The target is the bacterial outer membrane chaperone Skp.

Target sequence: MKQLILLLALFCGTAFASHSQKYAYIDSDYILDNMPEYHDAKEQLDKFAERWQKEIQERYKQIKERKDEFLRVEAILPDEEREQRKKEIENMESEALEMQQLRFGVNGDLFAKRKELIEPIQDRVFEALKKVASNRNFAFVFDKANQSNLIFADPKYDISKMVMRELGITEQ

Starting minibinder sequence: SVKELVENMYKEVAEMGLSEDVKNKAFNQIYLLAKMAEAGFITEEELKELFEMLFEVLREIKEKQ

Folding the sequences together gives this model.
């Protein structure tokens, strides 16, 4: 009698745990692609990247010009002046690398611009997702965006359109 | 920790030599997955598995360049 009651309790417990397996996913690329503010923010971010790439390209152009001049006269320079010009070129190269890291490195200027321009939009998507998940009692939610080929997810659990509806955006 | 996983993932992606467009999309996904983990929608272990999957996709993209 006790063993049968224990077995029934274990079975009922596992059935309830299985019943609480409500999961959903979103495709964040699809959602963002349908948000006009994302396209505006992405365009602004691309303009900063282009401007800073051109600044760095100009620095490397000037380095090349200084190196070409040095090669032309290197053999006839006094030793002290030859070493001074080498050091100037090395300093220009160091500064260009430093600028490239400042602009495009991890935690650099472009990364900071991304946080300024893009993350508020993603916060709106996430807040809409939280509201949809709460209203439908989803316990497990993830984003499959660029991983479609690696994640074989059943389309019936895709809540991207529900999230878009919560954001007040429509497919075009 | 979730914070350490996220910081390491940003660094690894930044160092892969990806185009800016691909890198930006990867950062979008890292941010949103981090928010989901912080909210309890996914566990730290699940976040780690999703980051490993993302990294494999990015490696494949890099090799096709």
């Amino acid at each position: 009698m006790k063993q049968l009651i224990l077995l029934l309790a274990l079975f009922c417990g596992t059935a309830f745990a299985s019943h609480s397996q409500k999961y959903a996913y979103i495709d964040s690329d699809y959602i963002l692609d349908n948000m006009p503010e994302y396209h505006d923010a992405k365009e602004q971010l691309d303009k900063f990247a282009e401007r800073w790439q051109k600044e760095i390209q100009e620095r490397y152009k000037q380095i090349k010009e200084r190196k070409d001049e040095f090669l032309r006269v290197e053999a006839i320079l006094p030793d002290e002046e030859r070493e001074q010009r080498k050091k100037e070129i090395e300093n220009m190269e160091s500064e260009a690398l430093e600028m490239q890291q400042l602009r495009f490195g991890v935690n650099g200027d472009l990364f900071a611009k991304r946080k300024e321009l893009i993350e508020p939009i993603q916060d709106r998507v996430f807040e809409a997702l939280k509201k949809v998940a709460s209203n439908r009692n989803f316990a497990f939610v993830f984003d499959k965006a660029n991983q479609s080929n690696l994640i074989f997810a059943d389309p019936k659990y895709d809540i991207s359109k529900m999230v878009m509806r919560e954001l007040g955006i429509t497919e075009q | 920790s979730v914070k350490e996983l996220v910081e390491n993932m940003y660094k690894e992606v930044a160092e892969m030599g990806l185009s800016e467009d691909v890198k930006n999309k990867a950062f979008n996904q890292i941010y949103l997955l981090a928010k989901m983990a912080e909210a309890g929608f996914i566990t730290e272990e699940e976040l780690k598995e999703l980051f490993e999957m993302l990294f494999e996709v990015l490696r494949e993209i890099k090799e096709k360049q």

All structures and binding changes described here are computed predictions, not laboratory measurements.

## Variant 1

The binder mutations Phe27→Lys/Asn28→Gln/Phe41→Glu give a large predicted loss against the starting design, which remains the baseline. Originally, Phe27 rests against target Phe111 and Arg114, Asn28 hydrogen-bonds to target Tyr38 and Arg114, and the loop residue Phe41 lies among target Phe126, Lys130, Ala133 and Val141. The variant cannot be placed reliably on Skp. Putting charges where two aromatic rings were packed is a plausible cause, although the three effects cannot be separated.

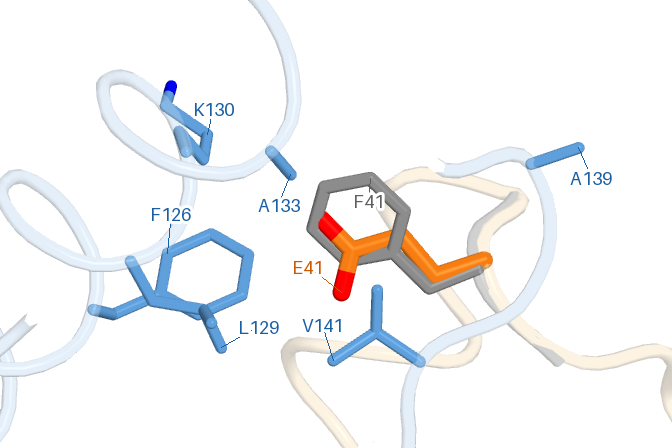
Phe41→Glu, overlaid on the baseline pose near target Phe126, Ala133 and Val141, with the old side chain gray, the new one orange and target residues blue. Only one of the repeated predictions is pictured each time, with dashes for its possible hydrogen bonds; the text counts only contacts that most of the models share.

## Variant 2

Ala14→Gln/Glu20→Tyr/Phe41→Tyr comes out ahead in the prediction and becomes the baseline. In the binder's first helix, Gln14 keeps alanine's contact with target Val106, reaches Phe111 and hydrogen-bonds to the Asn107 backbone. In the second helix, Tyr20 trades glutamate's contact with target Phe104 for packing against Leu45, Asp46, Ala49 and Leu110, with hydrogen bonds to Asp46. Tyr41 preserves the contacts of phenylalanine, including a backbone hydrogen bond with target Val141, while binder Leu32 leaves target Phe126 and Asp143. The added contacts may together explain the gain, but no mutation is tested alone.

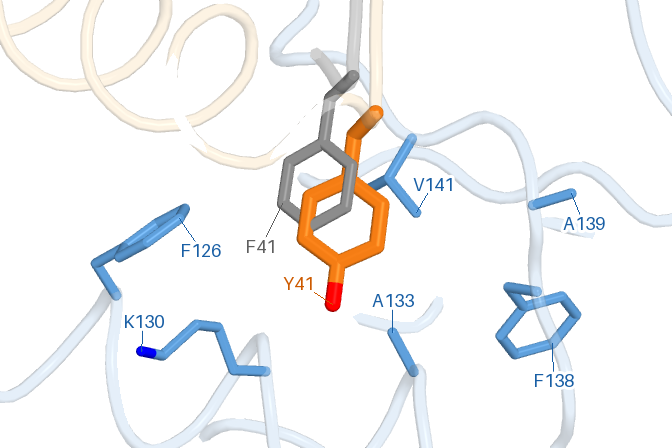
Phe41→Tyr beside target Phe126, Lys130, Ala133 and Val141.

## Variant 3

A predicted gain follows from Gln29→Asn/Met36→Leu, and both second-helix mutations are carried forward. Gln29 hydrogen-bonds to target Asp143, Ala145, Asn146 and Gln147, whereas the shorter Asn29 bonds to the Asp143 side chain and Ala145 backbone. Leu36 retains target Phe142 but exchanges Ile26, Leu129 and Asp143 for Phe126 and Val141. Nearby, binder Leu32 recovers its contacts and binder Lys35 forms a salt bridge with target Asp123, although binder Tyr41 loses target Phe126. The more compact pair may help the helix settle against this surface.

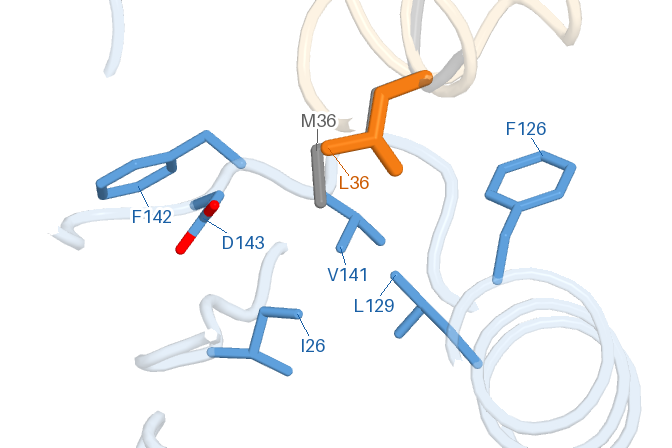
Met36→Leu among target Ile26, Phe126, Val141 and Phe142.

## Variant 4

With Tyr10→Phe/Leu50→Asn, the design falls behind in the prediction, and the baseline stands. Phe10 meets target Phe111 just as tyrosine does. In the third helix, Asn50 turns leucine's glancing contact with target Gln147 into a hydrogen bond. Binder Ile42 gains target Phe142, but binder Leu36 loses target Phe126. These small exchanges do not clearly explain the loss.

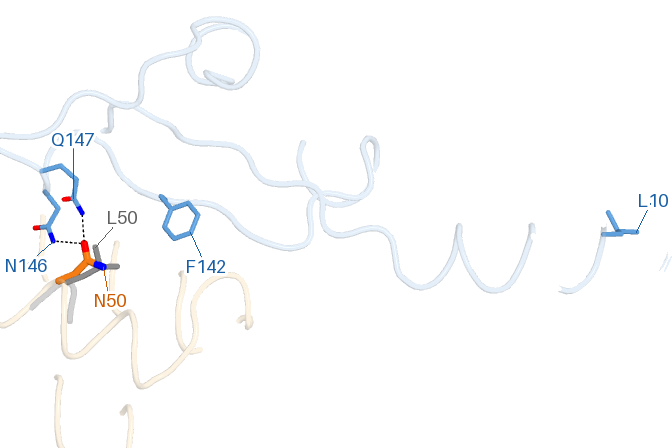
Leu50→Asn near target Phe142, Asn146 and Gln147.

## Variant 5

Tyr10→His/Phe27→Val comes out far behind in the prediction and is discarded. In the baseline, both aromatic rings lie against target Phe111, and Phe27 also meets target Arg114. The variant has no dependable modelled placement. A smaller, more polar histidine and a short valine probably cover this patch poorly.

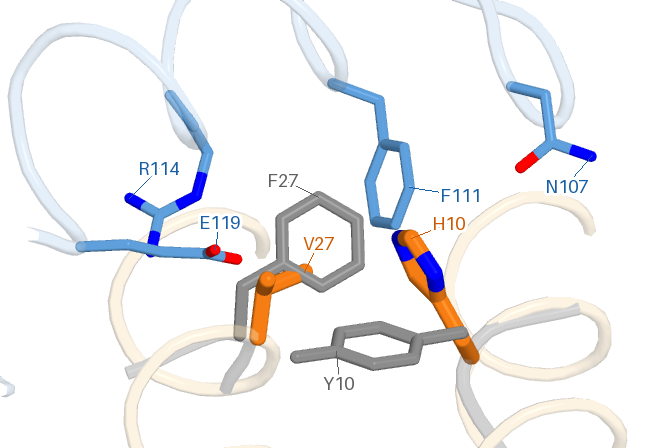
Tyr10→His/Phe27→Val, overlaid on the baseline pose near target Phe111 and Arg114.

## Variant 6

Tyr20→Ile/Gly40→Phe/Met53→Trp produces a large predicted loss, leaving the baseline unchanged. Tyr20 ordinarily hydrogen-bonds to target Asp46 and contacts Ala49 and Leu110. Gly40 only grazes target Ala139, as Met53 does target Gln147, Leu150 and Ile151. The variant's position is too uncertain to assign new contacts. Isoleucine cannot supply tyrosine's side-chain hydrogen bonds, and the bulky new rings may strain the loop or crowd the interface.

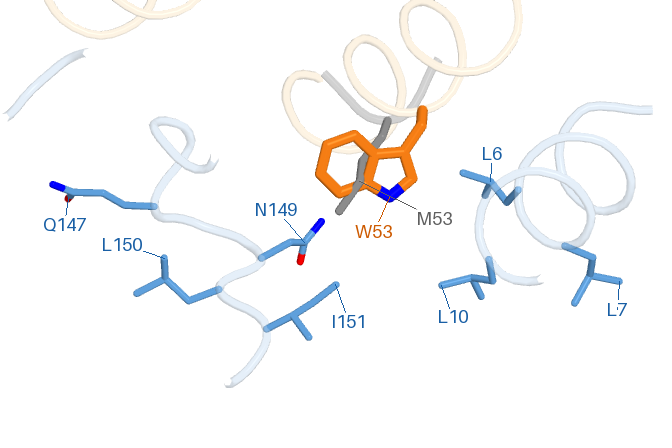
Met53→Trp near target Gln147, Leu150 and Ile151.

## Variant 7

The prediction puts Asn24→Gln/Leu32→Met/Phe51→Leu ahead, making it the new baseline. Gln24 gives up asparagine's hydrogen bond to target Arg114 and only brushes the surface. Met32 keeps target Phe126 but not leucine's contacts with Ile26 and Asp143, and binder position 51 has no stable target contact before or after. Binder Leu36 gains target Asp143, while the hydrogen bond from binder Gln14 moves from the backbone of target Asn107 to that of Gly105. The contacts offer no clear reason for the gain.

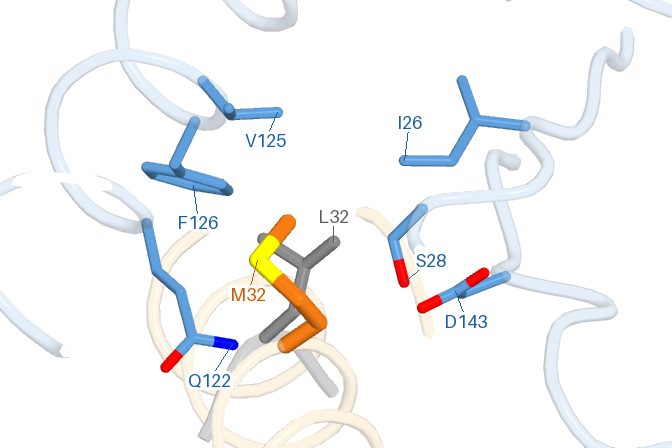
Leu32→Met beside target Ile26, Phe126 and Asp143.

## Variant 8

Tyr10→Phe/Ala34→Gly/Leu50→Asn is about level with the baseline in the prediction and is not retained. Phe10 stays on target Phe111, neither residue at binder position 34 steadily engages Skp, and position 50 swaps a marginal contact with target Phe142 for one with Gln147. Such peripheral changes fit the neutral outcome.

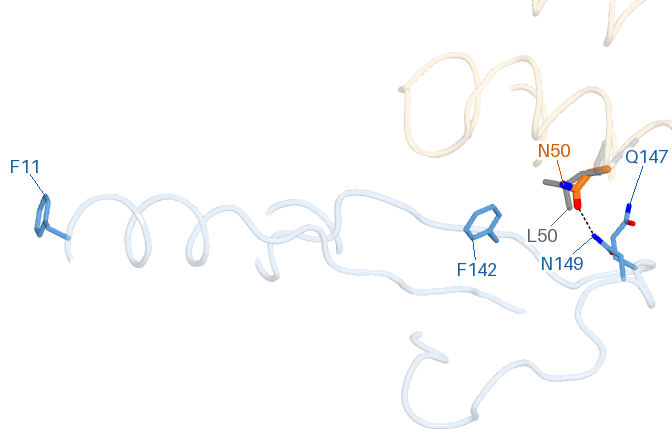
Leu50→Asn near target Phe142 and Gln147.

## Variant 9

Little predicted change accompanies Lys23→Glu/Leu50→Asn, so the baseline is kept. Binder position 23 makes no lasting target contact with either charge. Unlike leucine, Asn50 hydrogen-bonds to target Gln147 and, through a backbone interaction, Asn146. Binder Met32 shifts toward target Val125 and Asp143, and both it and binder Leu36 lose target Phe126. The new hydrogen bonds bring no evident net benefit.

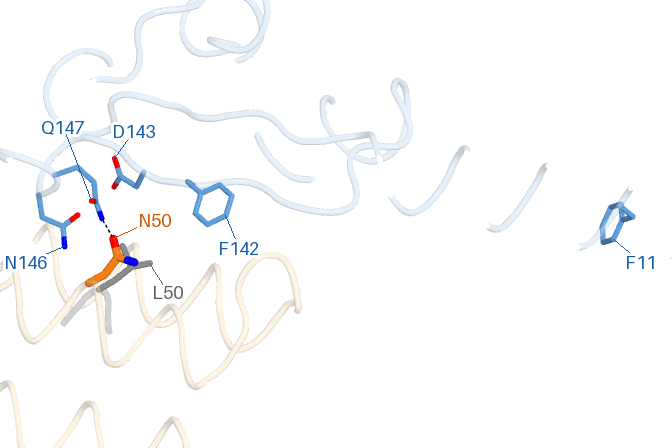
Leu50→Asn beside target Phe142, Asn146 and Gln147.

## Variant 10

Tyr10→Phe/Leu36→Trp/Glu60→Asp brings a large predicted loss and is dropped. Phe10 still meets target Phe111, and Asp60 loses only a faint contact with target Met1. Trp36 reaches target Ile26 and Leu129 while giving up Phe142. Binder Tyr41 now meets target Phe126 and Lys130, losing Ala133 and its backbone hydrogen bond with Val141. The large indole may disturb the neighbouring loop, though its effect is not isolated.

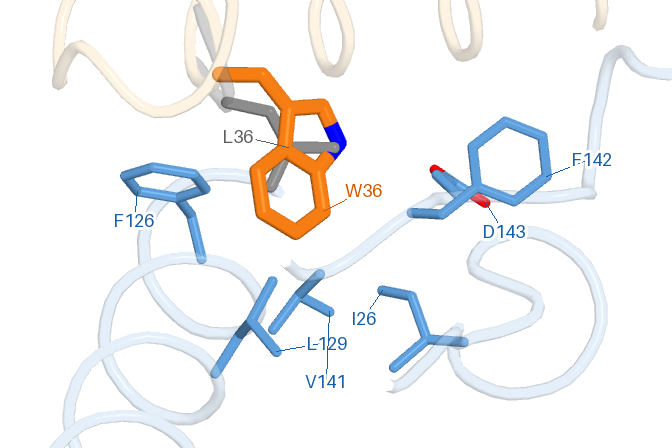
Leu36→Trp among target Ile26, Phe126, Leu129 and Val141.

## Variant 11

For Asp21→Glu/Leu50→Asn, the prediction is essentially unchanged, and neither mutation is adopted. Glu21 preserves aspartate's salt bridge with target Lys42 but approaches the like charge of target Asp46. Asn50 again hydrogen-bonds to target Gln147. Either acidic side chain appears able to serve at binder position 21.

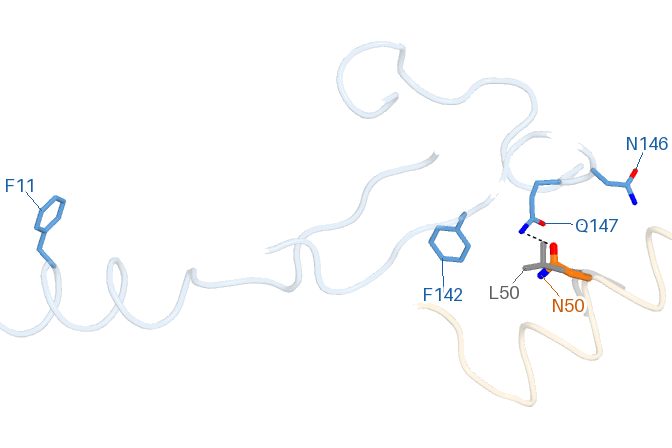
Leu50→Asn with target Phe11, Phe142, Asn146 and Gln147.

## Variant 12

On the present baseline, Tyr10→Phe/Leu50→Asn comes out roughly even in the prediction and is not carried forward. Phe10 maintains the contact with target Phe111, while Asn50 skims target Asp143 and Gln147 instead of Phe142. The same pair falls behind in variant 4, so its effect may depend on the surrounding sequence or reflect variability in the prediction.

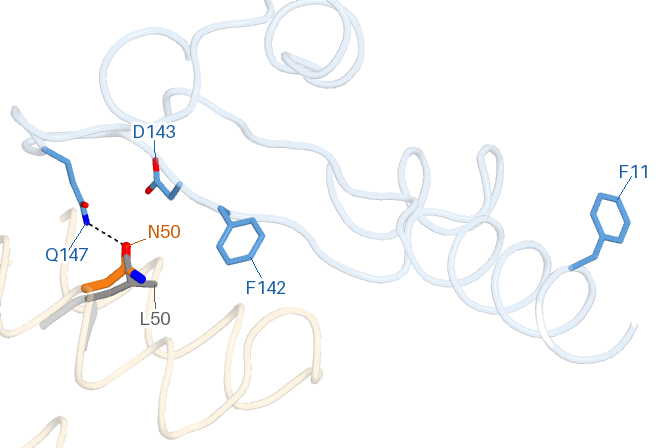
Leu50→Asn near target Phe142, Asp143 and Gln147.

## Variant 13

Asn28→Asp/Asn29→Gln/Met32→Phe lands far behind in the prediction, and the baseline holds. Asp28 keeps the hydrogen bond to target Tyr38 and replaces the one to Arg114 with a salt bridge. Gln29 bonds to the backbone of target Ala145 instead of to Asn146. Phe32 spreads beyond target Phe126 to Ile26, Ser28, Val125, Leu129 and Asp143, while binder Phe27 loses its backbone hydrogen bond to target Arg114. The richer contacts do not explain the loss, although partly burying a charge or accommodating a rigid ring could be costly.

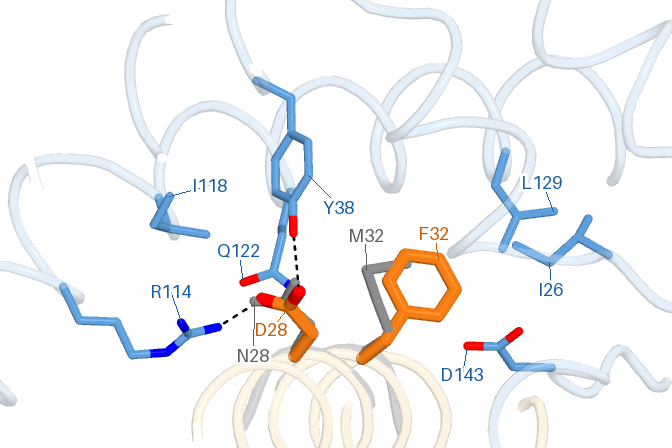
Asn28→Asp/Met32→Phe among target Ile26, Tyr38, Arg114 and Leu129.

## Variant 14

A large predicted loss results from Glu15→Lys/Asn28→Leu, which is set aside. Lys15 retains little of glutamate's packing against target Val106. Leu28 contacts the target's Leu32, Tyr38 and Gln122 but cannot reproduce asparagine's hydrogen bonds to Tyr38 and Arg114. The salt bridge between binder Asp21 and target Lys42 also disappears. With variants 1 and 13, this suggests that position 28 suits a short, neutral amide, although each replacement comes with other mutations.

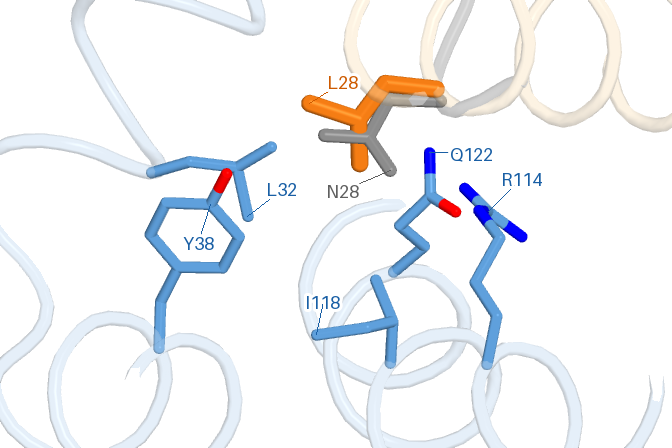
Asn28→Leu beside target Leu32, Tyr38, Arg114 and Gln122.

## Variant 15

Tyr10→Phe/Glu46→Ile comes out behind in the prediction and is not kept. Phe10 again holds target Phe111. In the third helix, Ile46 exchanges glutamate's hydrogen bond to target His19 for packing against Phe142, and binder Leu36 loses target Phe126. Since Phe10 also appears in neutral variants, the lost polar contact is a plausible but unproven cause.

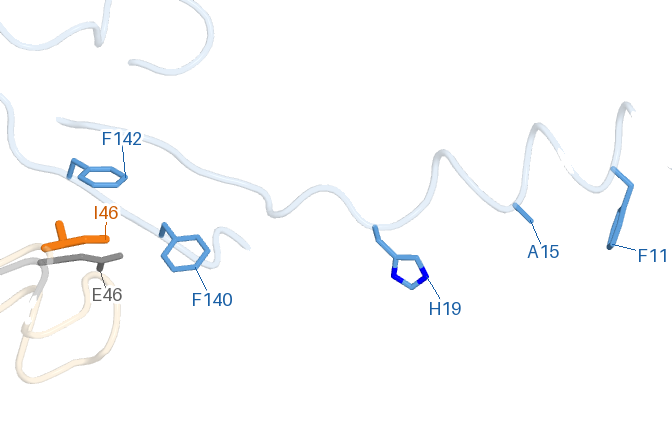
Glu46→Ile near target His19, Phe140 and Phe142.

## Variant 16

The prediction places Glu15→Pro/Leu36→Val/Glu46→Asn far behind the baseline, which is retained. Pro15 loses target Val106, and Asn46 loses target His19. Val36 keeps target Phe126 but no longer reaches Val141, Phe142 or Asp143. The whole binder shifts, taking its Tyr20 off target Leu110. Proline may distort the first helix, and the shorter side chains may loosen the interface elsewhere.

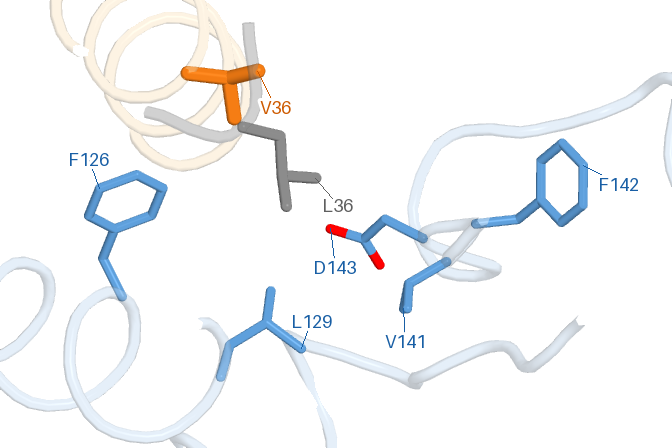
Leu36→Val near target Phe126, Val141, Phe142 and Asp143.

## The resulting design

The best design is variant 7, which comes out far ahead of the starting design in the prediction. It carries Ala14→Gln/Glu20→Tyr/Asn24→Gln/Gln29→Asn/Leu32→Met/Met36→Leu/Phe41→Tyr/Phe51→Leu.

Final sequence: SVKELVENMYKEVQEMGLSYDVKQKAFNNIYMLAKLAEAGYITEEELKELLEMLFEVLREIKEKQ

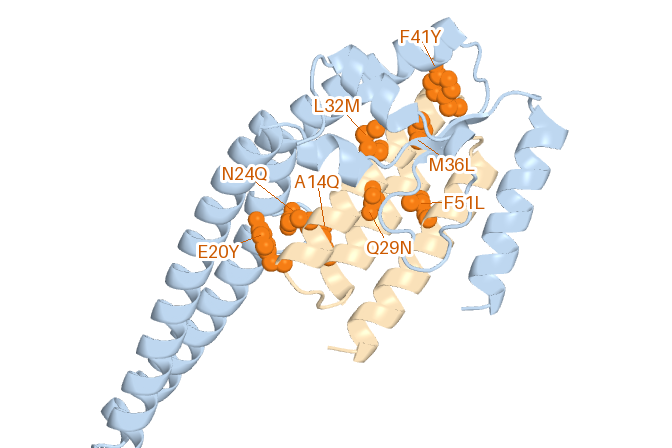
The final complex, with Skp pale blue, the binder pale orange and side chains that differ from the start as orange spheres.

## What Skp asks of a binder

The predictions favor an interface carried by the binder's second helix, although these preferences are inferred from combined mutations. Aromatic rings at binder positions 10 and 27 cover target Phe111, Gln14 reaches the backbone of the target loop around Val106, and Tyr20 combines packing with a hydrogen bond to target Asp46. Medium-sized hydrophobic side chains, methionine at 32 and leucine at 36, suit the surface around target Phe126. An aromatic residue at 41 lies against target Ala133 while its backbone pairs with Val141.

The favored polar contacts join binder Asn28 to target Tyr38 and Arg114, binder Asn29 to the target loop around Asn146, and binder Glu46 to target His19. An acid at binder position 21 meets target Lys42, and binder Tyr31 and Lys35, which are never varied, engage target Asp123.

The predictions disfavor variants that remove the ring at 20, 27 or 41, replace Asn28 or Glu46, put phenylalanine at 32 or proline in the first helix, or change Leu36 to the larger tryptophan or smaller valine. Added hydrogen bonds at position 50 show no predicted benefit, and extra packing can accompany a large predicted loss. Side chains that fit their sites and preserve the central hydrogen bonds are favored over those that simply touch more of Skp.